# Nanobody design review: a Fido domain-containing protein from Pseudonocardiaceae

The starting design is a 116-residue nanobody (VHH), modelled against a Fido domain-containing protein from Pseudonocardiaceae. Every structure here is predicted, and every verdict on binding is computed from those structures rather than measured.

Target sequence: MADWRYLTSAELIELSRPHGAGPVIKPEGLESAVAAPARTFGGDELYPDVADKAAALAYGVVKVHHPFMDGNKRTAAIGMLTFCYVNGFVPMITQSELVALIVLAARGDADQAAMAGFVRDRLS

Starting nanobody: QVQLQESGGGLVQPGGSLRLSCAASGDISSALMLGWYRQSPGKQRELVATINLYDETRHVYSVKGRFTISRENAKNAWYLQMNSLKPEDTGVYYCHAVLDPFDSSWGQGTQVTVSS

Folding the sequences together gives this model.
């Protein structure tokens, strides 16, 4: 089994607070979003690399569950970047690129796979 | 944004050791990731080692068992202990700190040369 570092709900809340996110209004949705990167199907990881996992987290926050009263887009961005960093990968993504990607995802104009591909192409 | 300064580079013979230090101008205790990168002439900057907020370390395969990253929060510093140095380890070594997901800092670099 890979030794991945996964973010908890508490960690994501704390990371997001300085950026104006909160409060949590759907705690079960937040738990589902932070659990998504570790999800398996038939014994295999559904999201096997860091890019797939980071995208699963971000998409879960901004599109699927929307667990914060305010700041879901910012939290999705924070979660995506932080997941990469704590797992030893440096995402070479400008803030403007990331905002554009998250906005597209929130609108339904970029799917989770597109987000993963974007991240994967920019890992150092 | 914090300022970072590397030290400890120099000329060393193959099989020798060096310890690189990175000093930060501010608190690093909550940094998401602290790292060391290196750049050989004509090549892209490459990851060497990281240590995260939880003191979990990651080293690239080519340095595993020879290099060790560590941190000292009280001194706002982290280190790269480099043992059993090889000529292919030659390059400019950069420290890197991510204090916020949207903000990272790089040092100016310190030269490491492994040559007889």
């Amino acid at each position: 089994m890979a030794d991945w570092r996964y973010l908890t709900s508490a960690e994501l809340i704390e990371l997001s607070r300085p950026h104006g996110a909160g409060p949590v209004i759907k705690p079960e949705g937040l738990e589902s979003a932070v659990a998504a990167p570790a999800r398996t199907f038939g014994g295999d990881e559904l999201y096997p690399d860091v890019a797939d996992k980071a995208a699963a987290l971000a998409y879960g926050v901004v599109k699927v569950h929307h667990p914060f009263m305010d700041g879901n887009k910012r939290t999705a961005a924070i979660g995506m970047l932080t997941f990469c960093y704590v797992n030893g990968f440096v995402p070479m993504i400008t803030q403007s690129e990331l905002v554009a990607l998250i906005v597209l995802a929130a609108r339904g104009d970029a799917d989770q796979a597109a987000m993963a591909g974007f991240v994967r192409d920019r890992l150092s | 944004q914090v300022q970072l300064q590397e030290s400890g580079g120099g000329l060393v013979q193959p099989g020798g050791s060096l310890r690189l230090s990175c000093a930060a101008s501010g608190d690093i205790s909550s940094a998401l990731m602290l790292g060391w990168y290196r750049q050989s002439p004509g090549k892209q900057r490459e990851l060497v080692a990281t240590i995260n907020l939880y003191d979990e370390t990651r080293h690239v395969y080519s340095v595993k068992g020879r290099f060790t990253i560590s941190r000292e929060n009280a001194k706002n510093a982290w280190y790269l202990q480099m043992n059993s140095l090889k000529p292919e380890d030659t390059g400019v070594y950069y420290c890197h700190a991510v204090l916020d997901p949207f903000d990272s800092s790089w040092g100016q670099g310190t030269q490491v040369t492994v040559s007889s």

Residues are numbered sequentially along each chain, not by an antibody scheme.

The nanobody sits over the target's helix from Ile78 to Asn87 and the loop that follows. In CDR1, Leu32 rests on target Thr82, and Met33 on Tyr85 and Val90. In CDR2, Asn52 and Arg58 hydrogen-bond to the target backbone at Val86 and Asn87 respectively, while Tyr54 lies against Arg5 and bonds to Glu11. In CDR3, Asp100 hydrogen-bonds to target His19, and Pro101 and Phe102 cover Ile78 and Leu81.

Each variant is built on and compared with the template, meaning the best design so far.

## Lysine in place of Asp100

Lysine in place of Asp100 in CDR3 is predicted to be deleterious. The aspartate's hydrogen bond to target His19 goes, and the lysine finds no lasting partner. Nearby, the binder's Phe102 leaves target His19, Ala77 and Ile78 and reaches Leu98. The cost may come from a long, positive side chain unsettling the loop as much as from the lost bond.

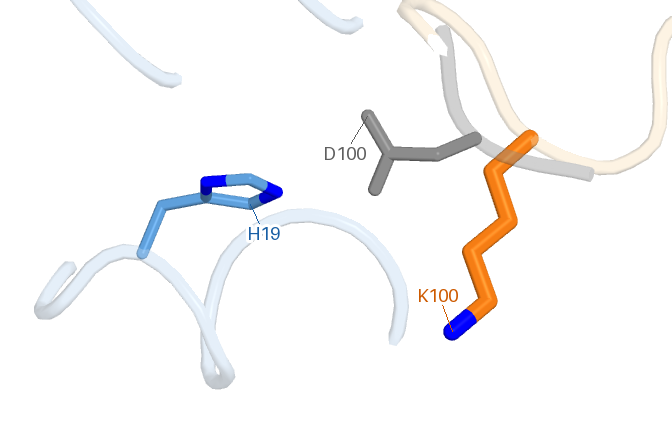
Lysine in place of Asp100 beside target His19, with the old side chain in gray, the new one in orange and target residues in blue. Only one of the repeated predictions is pictured each time, with dashes for its possible hydrogen bonds; the text follows the consensus of the predictions, so the two can differ.

## Histidine in place of Asn52, lysine in place of Arg58

Histidine in place of Asn52 and lysine in place of Arg58, both in CDR2, are together expected to reduce affinity. The original residues bond to the target backbone at Val86 and Asn87, but the variant cannot be placed reliably on the target. Histidine is bulkier than asparagine, and lysine keeps arginine's charge with fewer ways to donate hydrogen bonds. Either could be responsible.

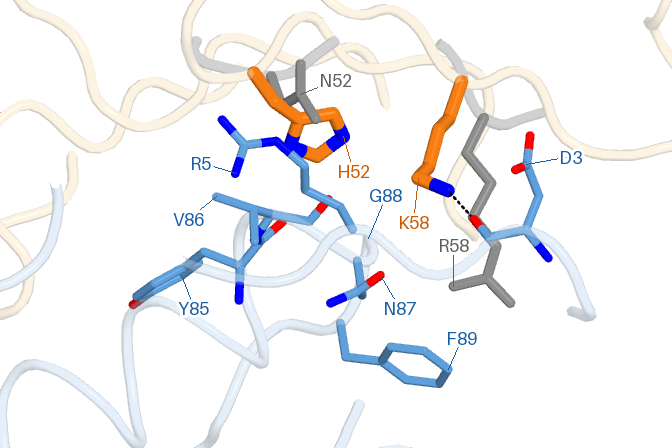
Histidine at 52 and lysine at 58, with target Asp3, Arg5 and Tyr85 through Phe89.

## Phenylalanine in place of Arg58, glutamate in place of Asp100, tyrosine in place of Phe102

This variant puts phenylalanine in place of Arg58, glutamate in place of Asp100 and tyrosine in place of Phe102, with a deleterious predicted effect. Phe58 lies against target Arg5 but cannot replace the arginine's backbone bond. Glu100 only grazes target His19, and Tyr102 keeps just Leu81 of the patch that phenylalanine covers. The nanobody shifts, losing the bond from its Asn52 and bringing its Glu56 near the like charge of target Glu11. The loss cannot be assigned to a single swap.

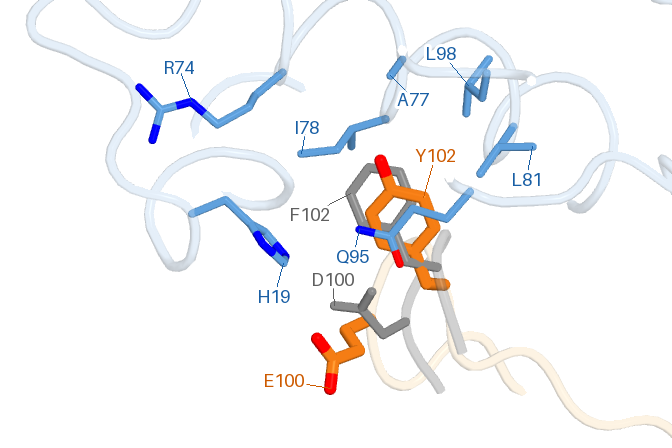
Glutamate at 100 and tyrosine at 102, with target His19, Arg74, Ala77, Ile78, Leu81, Gln95 and Leu98.

## Alanine in place of Met33, isoleucine in place of Glu56, serine in place of Asp100

Alanine in place of Met33, isoleucine in place of Glu56 and serine in place of Asp100 are expected to enhance affinity greatly, and the variant becomes the template. The new side chains touch little. Ala33 only brushes target Tyr85 and Val90, where methionine packs. Ile56 skims target Val86 and Gly88 instead of Arg5, and Ser100 gives up the bond to His19.

Elsewhere, the binder's Leu32 gains target Tyr85, and framework Tyr37 and Leu47 reach Met92 and Ser124, although some packing on Val90 and the bond from binder Tyr54 to Glu11 are lost. Less bulk at 33 may let the nanobody seat better, and removing two negative charges may suit an acidic target. No swap is isolated, but the His19 bond is evidently dispensable in this model.

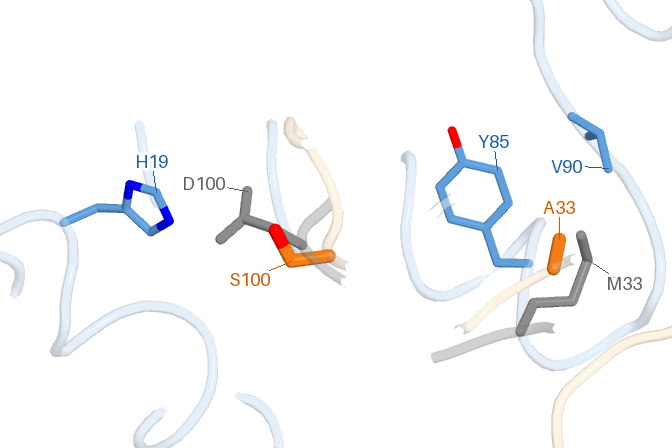
Alanine at 33 and serine at 100, with target His19, Tyr85 and Val90.

## Valine in place of Pro101

Valine in place of Pro101 in CDR3 is predicted to be beneficial, and it is carried forward. In the template, proline reaches only target Leu81, whereas valine packs against both Ile78 and Leu81. These residues lie one turn apart on the helix, and a compact, branched side chain plausibly covers their shared hydrophobic surface better.

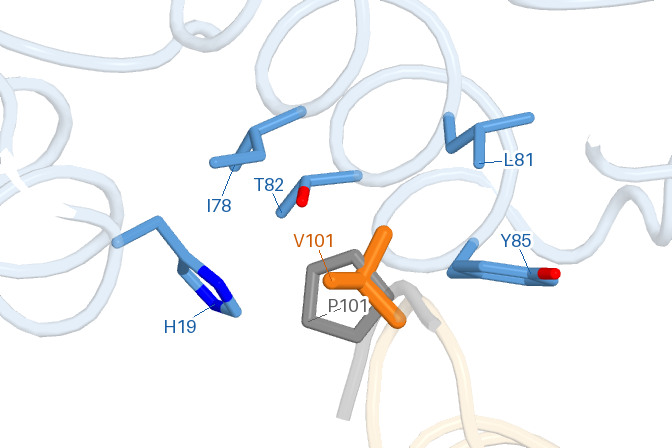
Valine in place of Pro101, with target His19, Ile78, Leu81, Thr82 and Tyr85.

## Isoleucine in place of Arg58, tryptophan in place of Val101

With isoleucine in place of Arg58 and tryptophan in place of Val101, affinity is expected to fall sharply. The template's arginine lies on target Gly88 and Phe89, and its valine on Ile78 and Leu81. The variant has no dependable binding mode. Tryptophan may be too large for the valine's site, but the loss of arginine's reach and charge could matter just as much.

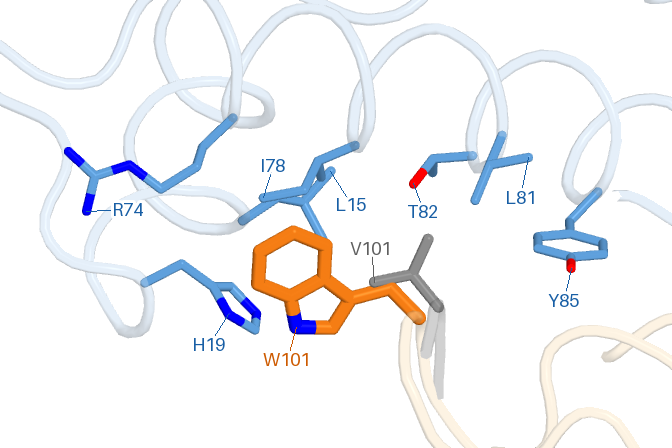
Tryptophan at 101, overlaid on the template's pose, with target Leu15, His19, Arg74, Ile78, Leu81, Thr82 and Tyr85.

## Glutamate in place of Tyr54

Glutamate in place of Tyr54 in CDR2 is predicted to be strongly deleterious. The tyrosine rests on target Arg5 and Val86, while the glutamate hardly meets Arg5 and forms no salt bridge. The binder's Leu53 also leaves Val86, and a new bond from its Thr50 to the Gly88 backbone does not compensate. Lost packing is a likely cause, and an acid here may also be repelled by target Glu11.

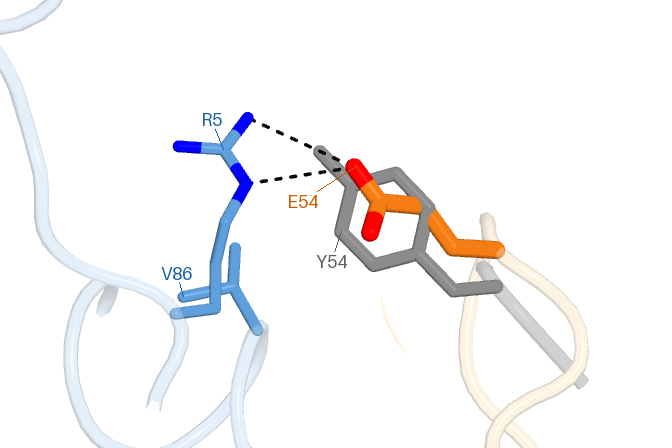
Glutamate in place of Tyr54, with target Arg5 and Val86.

## Isoleucine in place of Leu53, leucine in place of Tyr54

Pairing isoleucine in place of Leu53 with leucine in place of Tyr54 is expected to reduce affinity greatly. Both original residues touch target Val86, with the tyrosine also covering Arg5, and the variant yields no trustworthy pose. Leucine has neither a flat ring nor a hydroxyl, so it may be a poor partner for this partly charged surface.

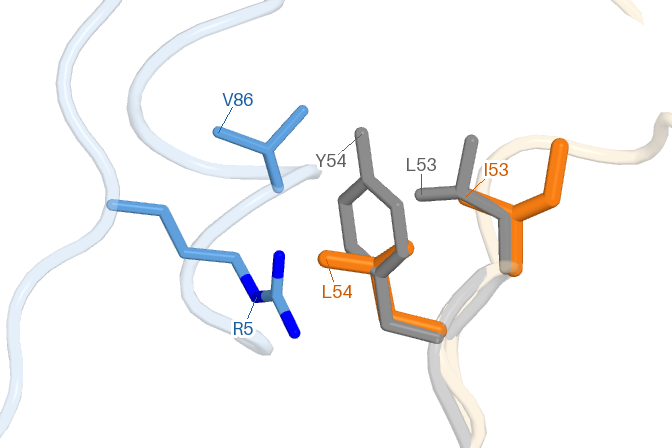
Isoleucine at 53 and leucine at 54, overlaid on the template's pose, with target Arg5 and Val86.

## Methionine in place of Arg58, tyrosine in place of His96

Methionine in place of Arg58, with tyrosine in place of His96 in CDR3, is predicted to be highly deleterious. In the template these positions meet the target at Gly88 and Phe89, and at Met92, respectively. The variant's placement is too uncertain to read contacts from. Methionine keeps much of arginine's length without its charge, and tyrosine needs more room than histidine, but their effects cannot be separated.

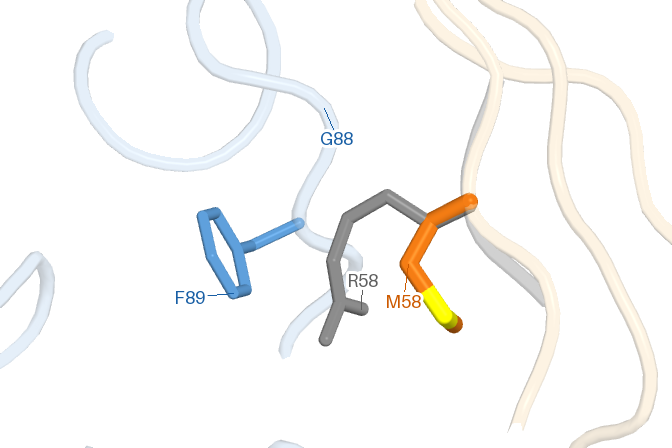
Methionine at 58, overlaid on the template's pose, with target Gly88 and Phe89.

## Tryptophan in place of Leu32, glutamine in place of Asn52, serine in place of Phe102

A large drop in affinity is expected from tryptophan in place of Leu32, glutamine in place of Asn52 and serine in place of Phe102. No convincing pose emerges, and each swap disturbs a different contact. Tryptophan adds bulk where leucine meets target Tyr85. Glutamine lengthens the side chain that bonds to the Tyr85 and Val86 backbone, and serine removes the ring covering target His19, Ile78 and Leu81.

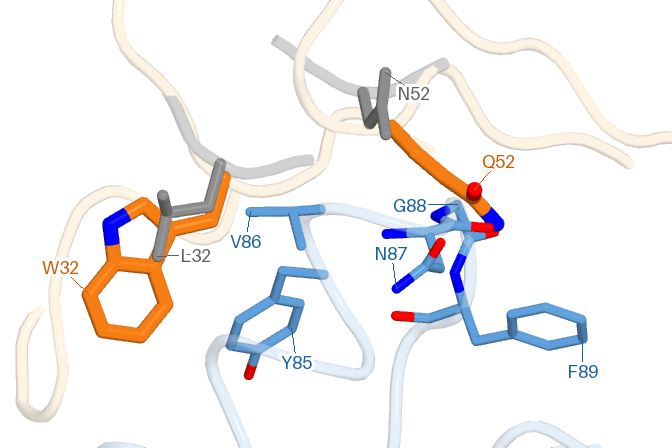
Tryptophan at 32 and glutamine at 52, overlaid on the template's pose, with target Tyr85 through Phe89.

## Isoleucine in place of Leu53

On its own, isoleucine in place of Leu53 is predicted to be neutral, so the template keeps leucine. The contact with target Val86 disappears, while the binder's Phe102 picks up Leu98. This tolerance suggests that the earlier paired loss comes from leucine at 54, or from the combination.

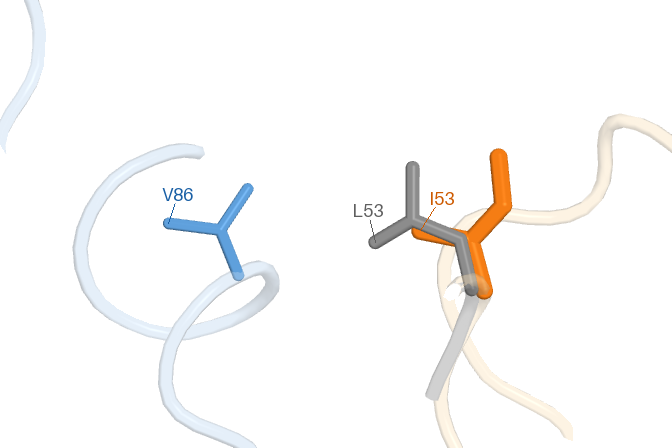
Isoleucine in place of Leu53, with target Val86.

## Leucine in place of Ala33

Leucine in place of Ala33 in CDR1 is expected to reduce affinity substantially. It packs on target Tyr85 and Gly88, making more contact than alanine does, and the binder's Thr50 gains a bond to the Gly88 backbone. However, binder Tyr37 loses target Met92, Thr50 loses Val90, and Asn52 loses its bond to the Tyr85 backbone. The larger side chain seems to act as a wedge, which fits the earlier gain when methionine gives way to alanine alongside other swaps.

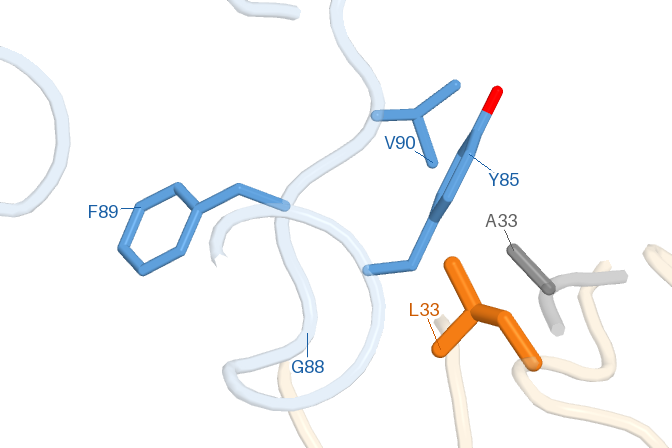
Leucine in place of Ala33, with target Tyr85, Gly88, Phe89 and Val90.

## Threonine in place of Asn52

Threonine in place of Asn52 is predicted to be deleterious. Asparagine bonds to the target backbone at Tyr85 and Val86, whereas threonine bonds to Arg5 and packs on Val86. The nanobody moves, bringing its Tyr37 and Leu47 onto target Gly88 and giving up contacts with Tyr85, Val90 and Met92. A neutral hydroxyl paired with Arg5 apparently does not repay those losses.

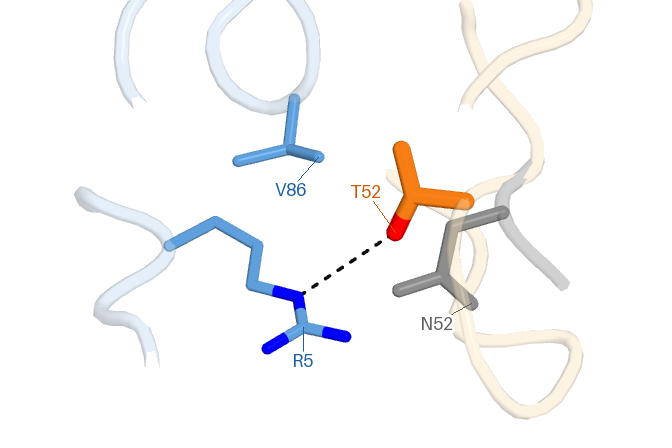
Threonine in place of Asn52, with target Arg5 and Val86 and the old binder overlaid on the new pose.

## Isoleucine in place of Leu32

Isoleucine in place of Leu32 in CDR1 is predicted to be markedly deleterious. Both isomers pack on target Tyr85, so the direct contact does not explain the result. The losses appear in CDR2, where Asn52 drops its bond to the target's Val86 backbone and its contact with Gly88, and Leu53 leaves Val86. Branching closer to the backbone may alter how the two loops sit together.

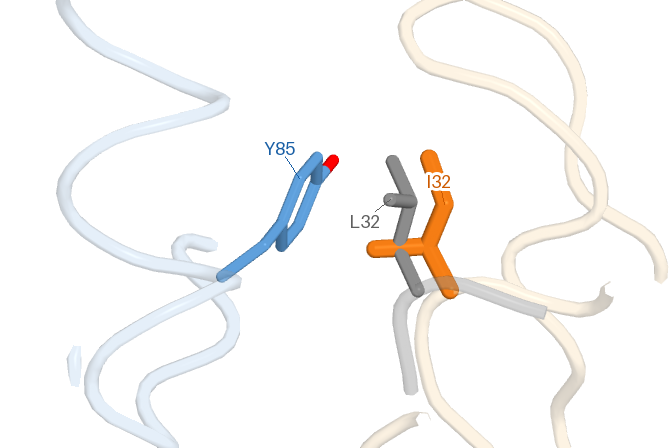
Isoleucine in place of Leu32, with target Tyr85.

## Aspartate in place of Asn52, serine in place of Tyr54

Aspartate in place of Asn52 and serine in place of Tyr54 are together expected to enhance affinity, and both enter the template. Asp52 trades asparagine's backbone bonds for a salt bridge to target Arg5 and packs on Val86. Ser54 gives up tyrosine's packing and hydrogen-bonds to target Glu11.

The nanobody shifts, with its Ala33 settling on target Tyr85 and its Tyr37 bonding to the Gly88 backbone. Much the same contacts are lost as with threonine at 52, so movement alone is unlikely to explain the gain. The difference may lie in giving both Arg5 and Glu11 a complementary partner, though neither swap is tested alone.

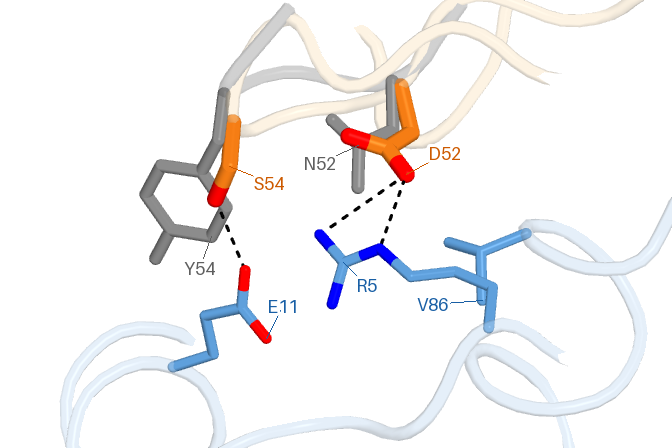
Aspartate at 52 and serine at 54, with target Arg5, Glu11 and Val86 and the old binder overlaid on the new pose.

## Lysine in place of Asp52, isoleucine in place of Ser54

Lysine in place of Asp52 and isoleucine in place of Ser54 make a variant predicted to be severely deleterious. It has no reliable pose, so the reasons rest on chemistry. Lysine would put a positive charge beside target Arg5, where aspartate forms a salt bridge, and isoleucine has no hydroxyl to offer Glu11.

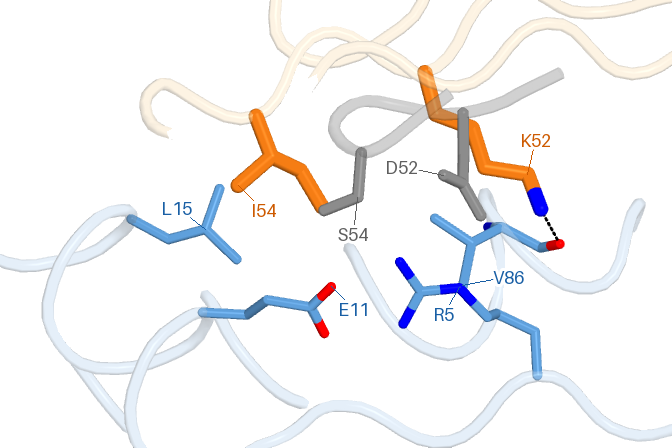
Lysine at 52 and isoleucine at 54, with target Arg5, Glu11, Leu15 and Val86.

## Glutamate in place of Asp52, alanine in place of Arg58, arginine in place of Ser104

Glutamate in place of Asp52, alanine in place of Arg58 and arginine in place of Ser104 are expected to reduce affinity steeply. The variant cannot be positioned with confidence. Glutamate keeps the charge that pairs with target Arg5 but may overreach. Alanine cannot make arginine's bonds to the target backbone at Asp3, Val86 and Asn87, and Arg104 adds bulk and charge where serine just skims Val90. Any of these could contribute.

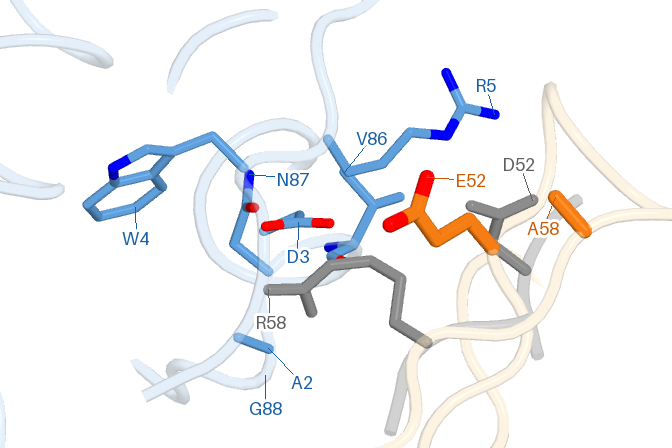
Glutamate at 52 and alanine at 58, overlaid on the template's pose, with target Ala2 through Arg5 and Val86 through Gly88.

## The resulting design

The best design overall is the template carrying Ala33, Asp52, Ser54, Ile56, Ser100 and Val101. Its modelled interface is confident, and it is expected to bind far better than the starting nanobody.

Final nanobody: QVQLQESGGGLVQPGGSLRLSCAASGDISSALALGWYRQSPGKQRELVATIDLSDITRHVYSVKGRFTISRENAKNAWYLQMNSLKPEDTGVYYCHAVLSVFDSSWGQGTQVTVSS

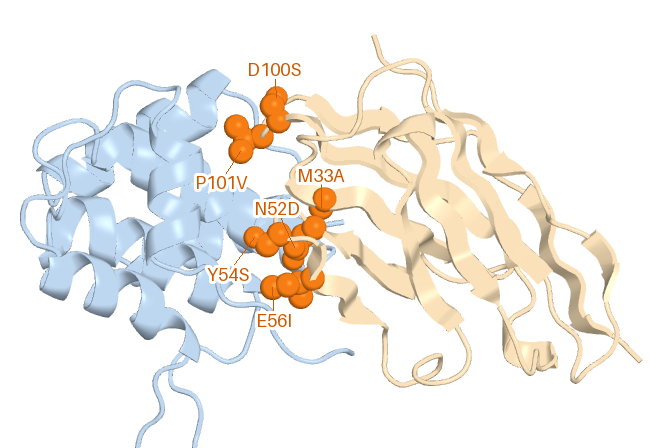
The whole final complex, with the target in pale blue, the binder in pale orange and side chains that differ from the start as orange spheres.

## What the predictions favor against this target

Along the target helix, the predictions favor hydrophobic side chains of the right size. Binder Val101 covers target Ile78 and Leu81, and Phe102 spans Leu81, Thr94, Gln95 and Leu98. Against target Tyr85, position 33 does best as a small alanine, alongside Val98. A hydrogen bond from position 100 to target His19 appears unnecessary.

Around target Arg5 and Glu11, they favor short polar side chains, with aspartate at 52 paired with serine at 54. Binder Arg58 ties together the target backbone at Asp3, Val86 and Asn87. Every variant replacing it fares worse, although always with other swaps present. The framework contributes too: Tyr37 bonds to the target's Gly88 backbone, Tyr61 lies along Met1 to Asp3, and Lys64 forms a salt bridge with Asp3.

The predictions argue against leucine at 33, isoleucine at 32, threonine at 52, glutamate at 54 and lysine at 100, each tested alone. On the weaker evidence of combined swaps, they also disfavor longer or positive side chains at 52, aliphatic ones at 54, tryptophan at 101 and replacing Phe102.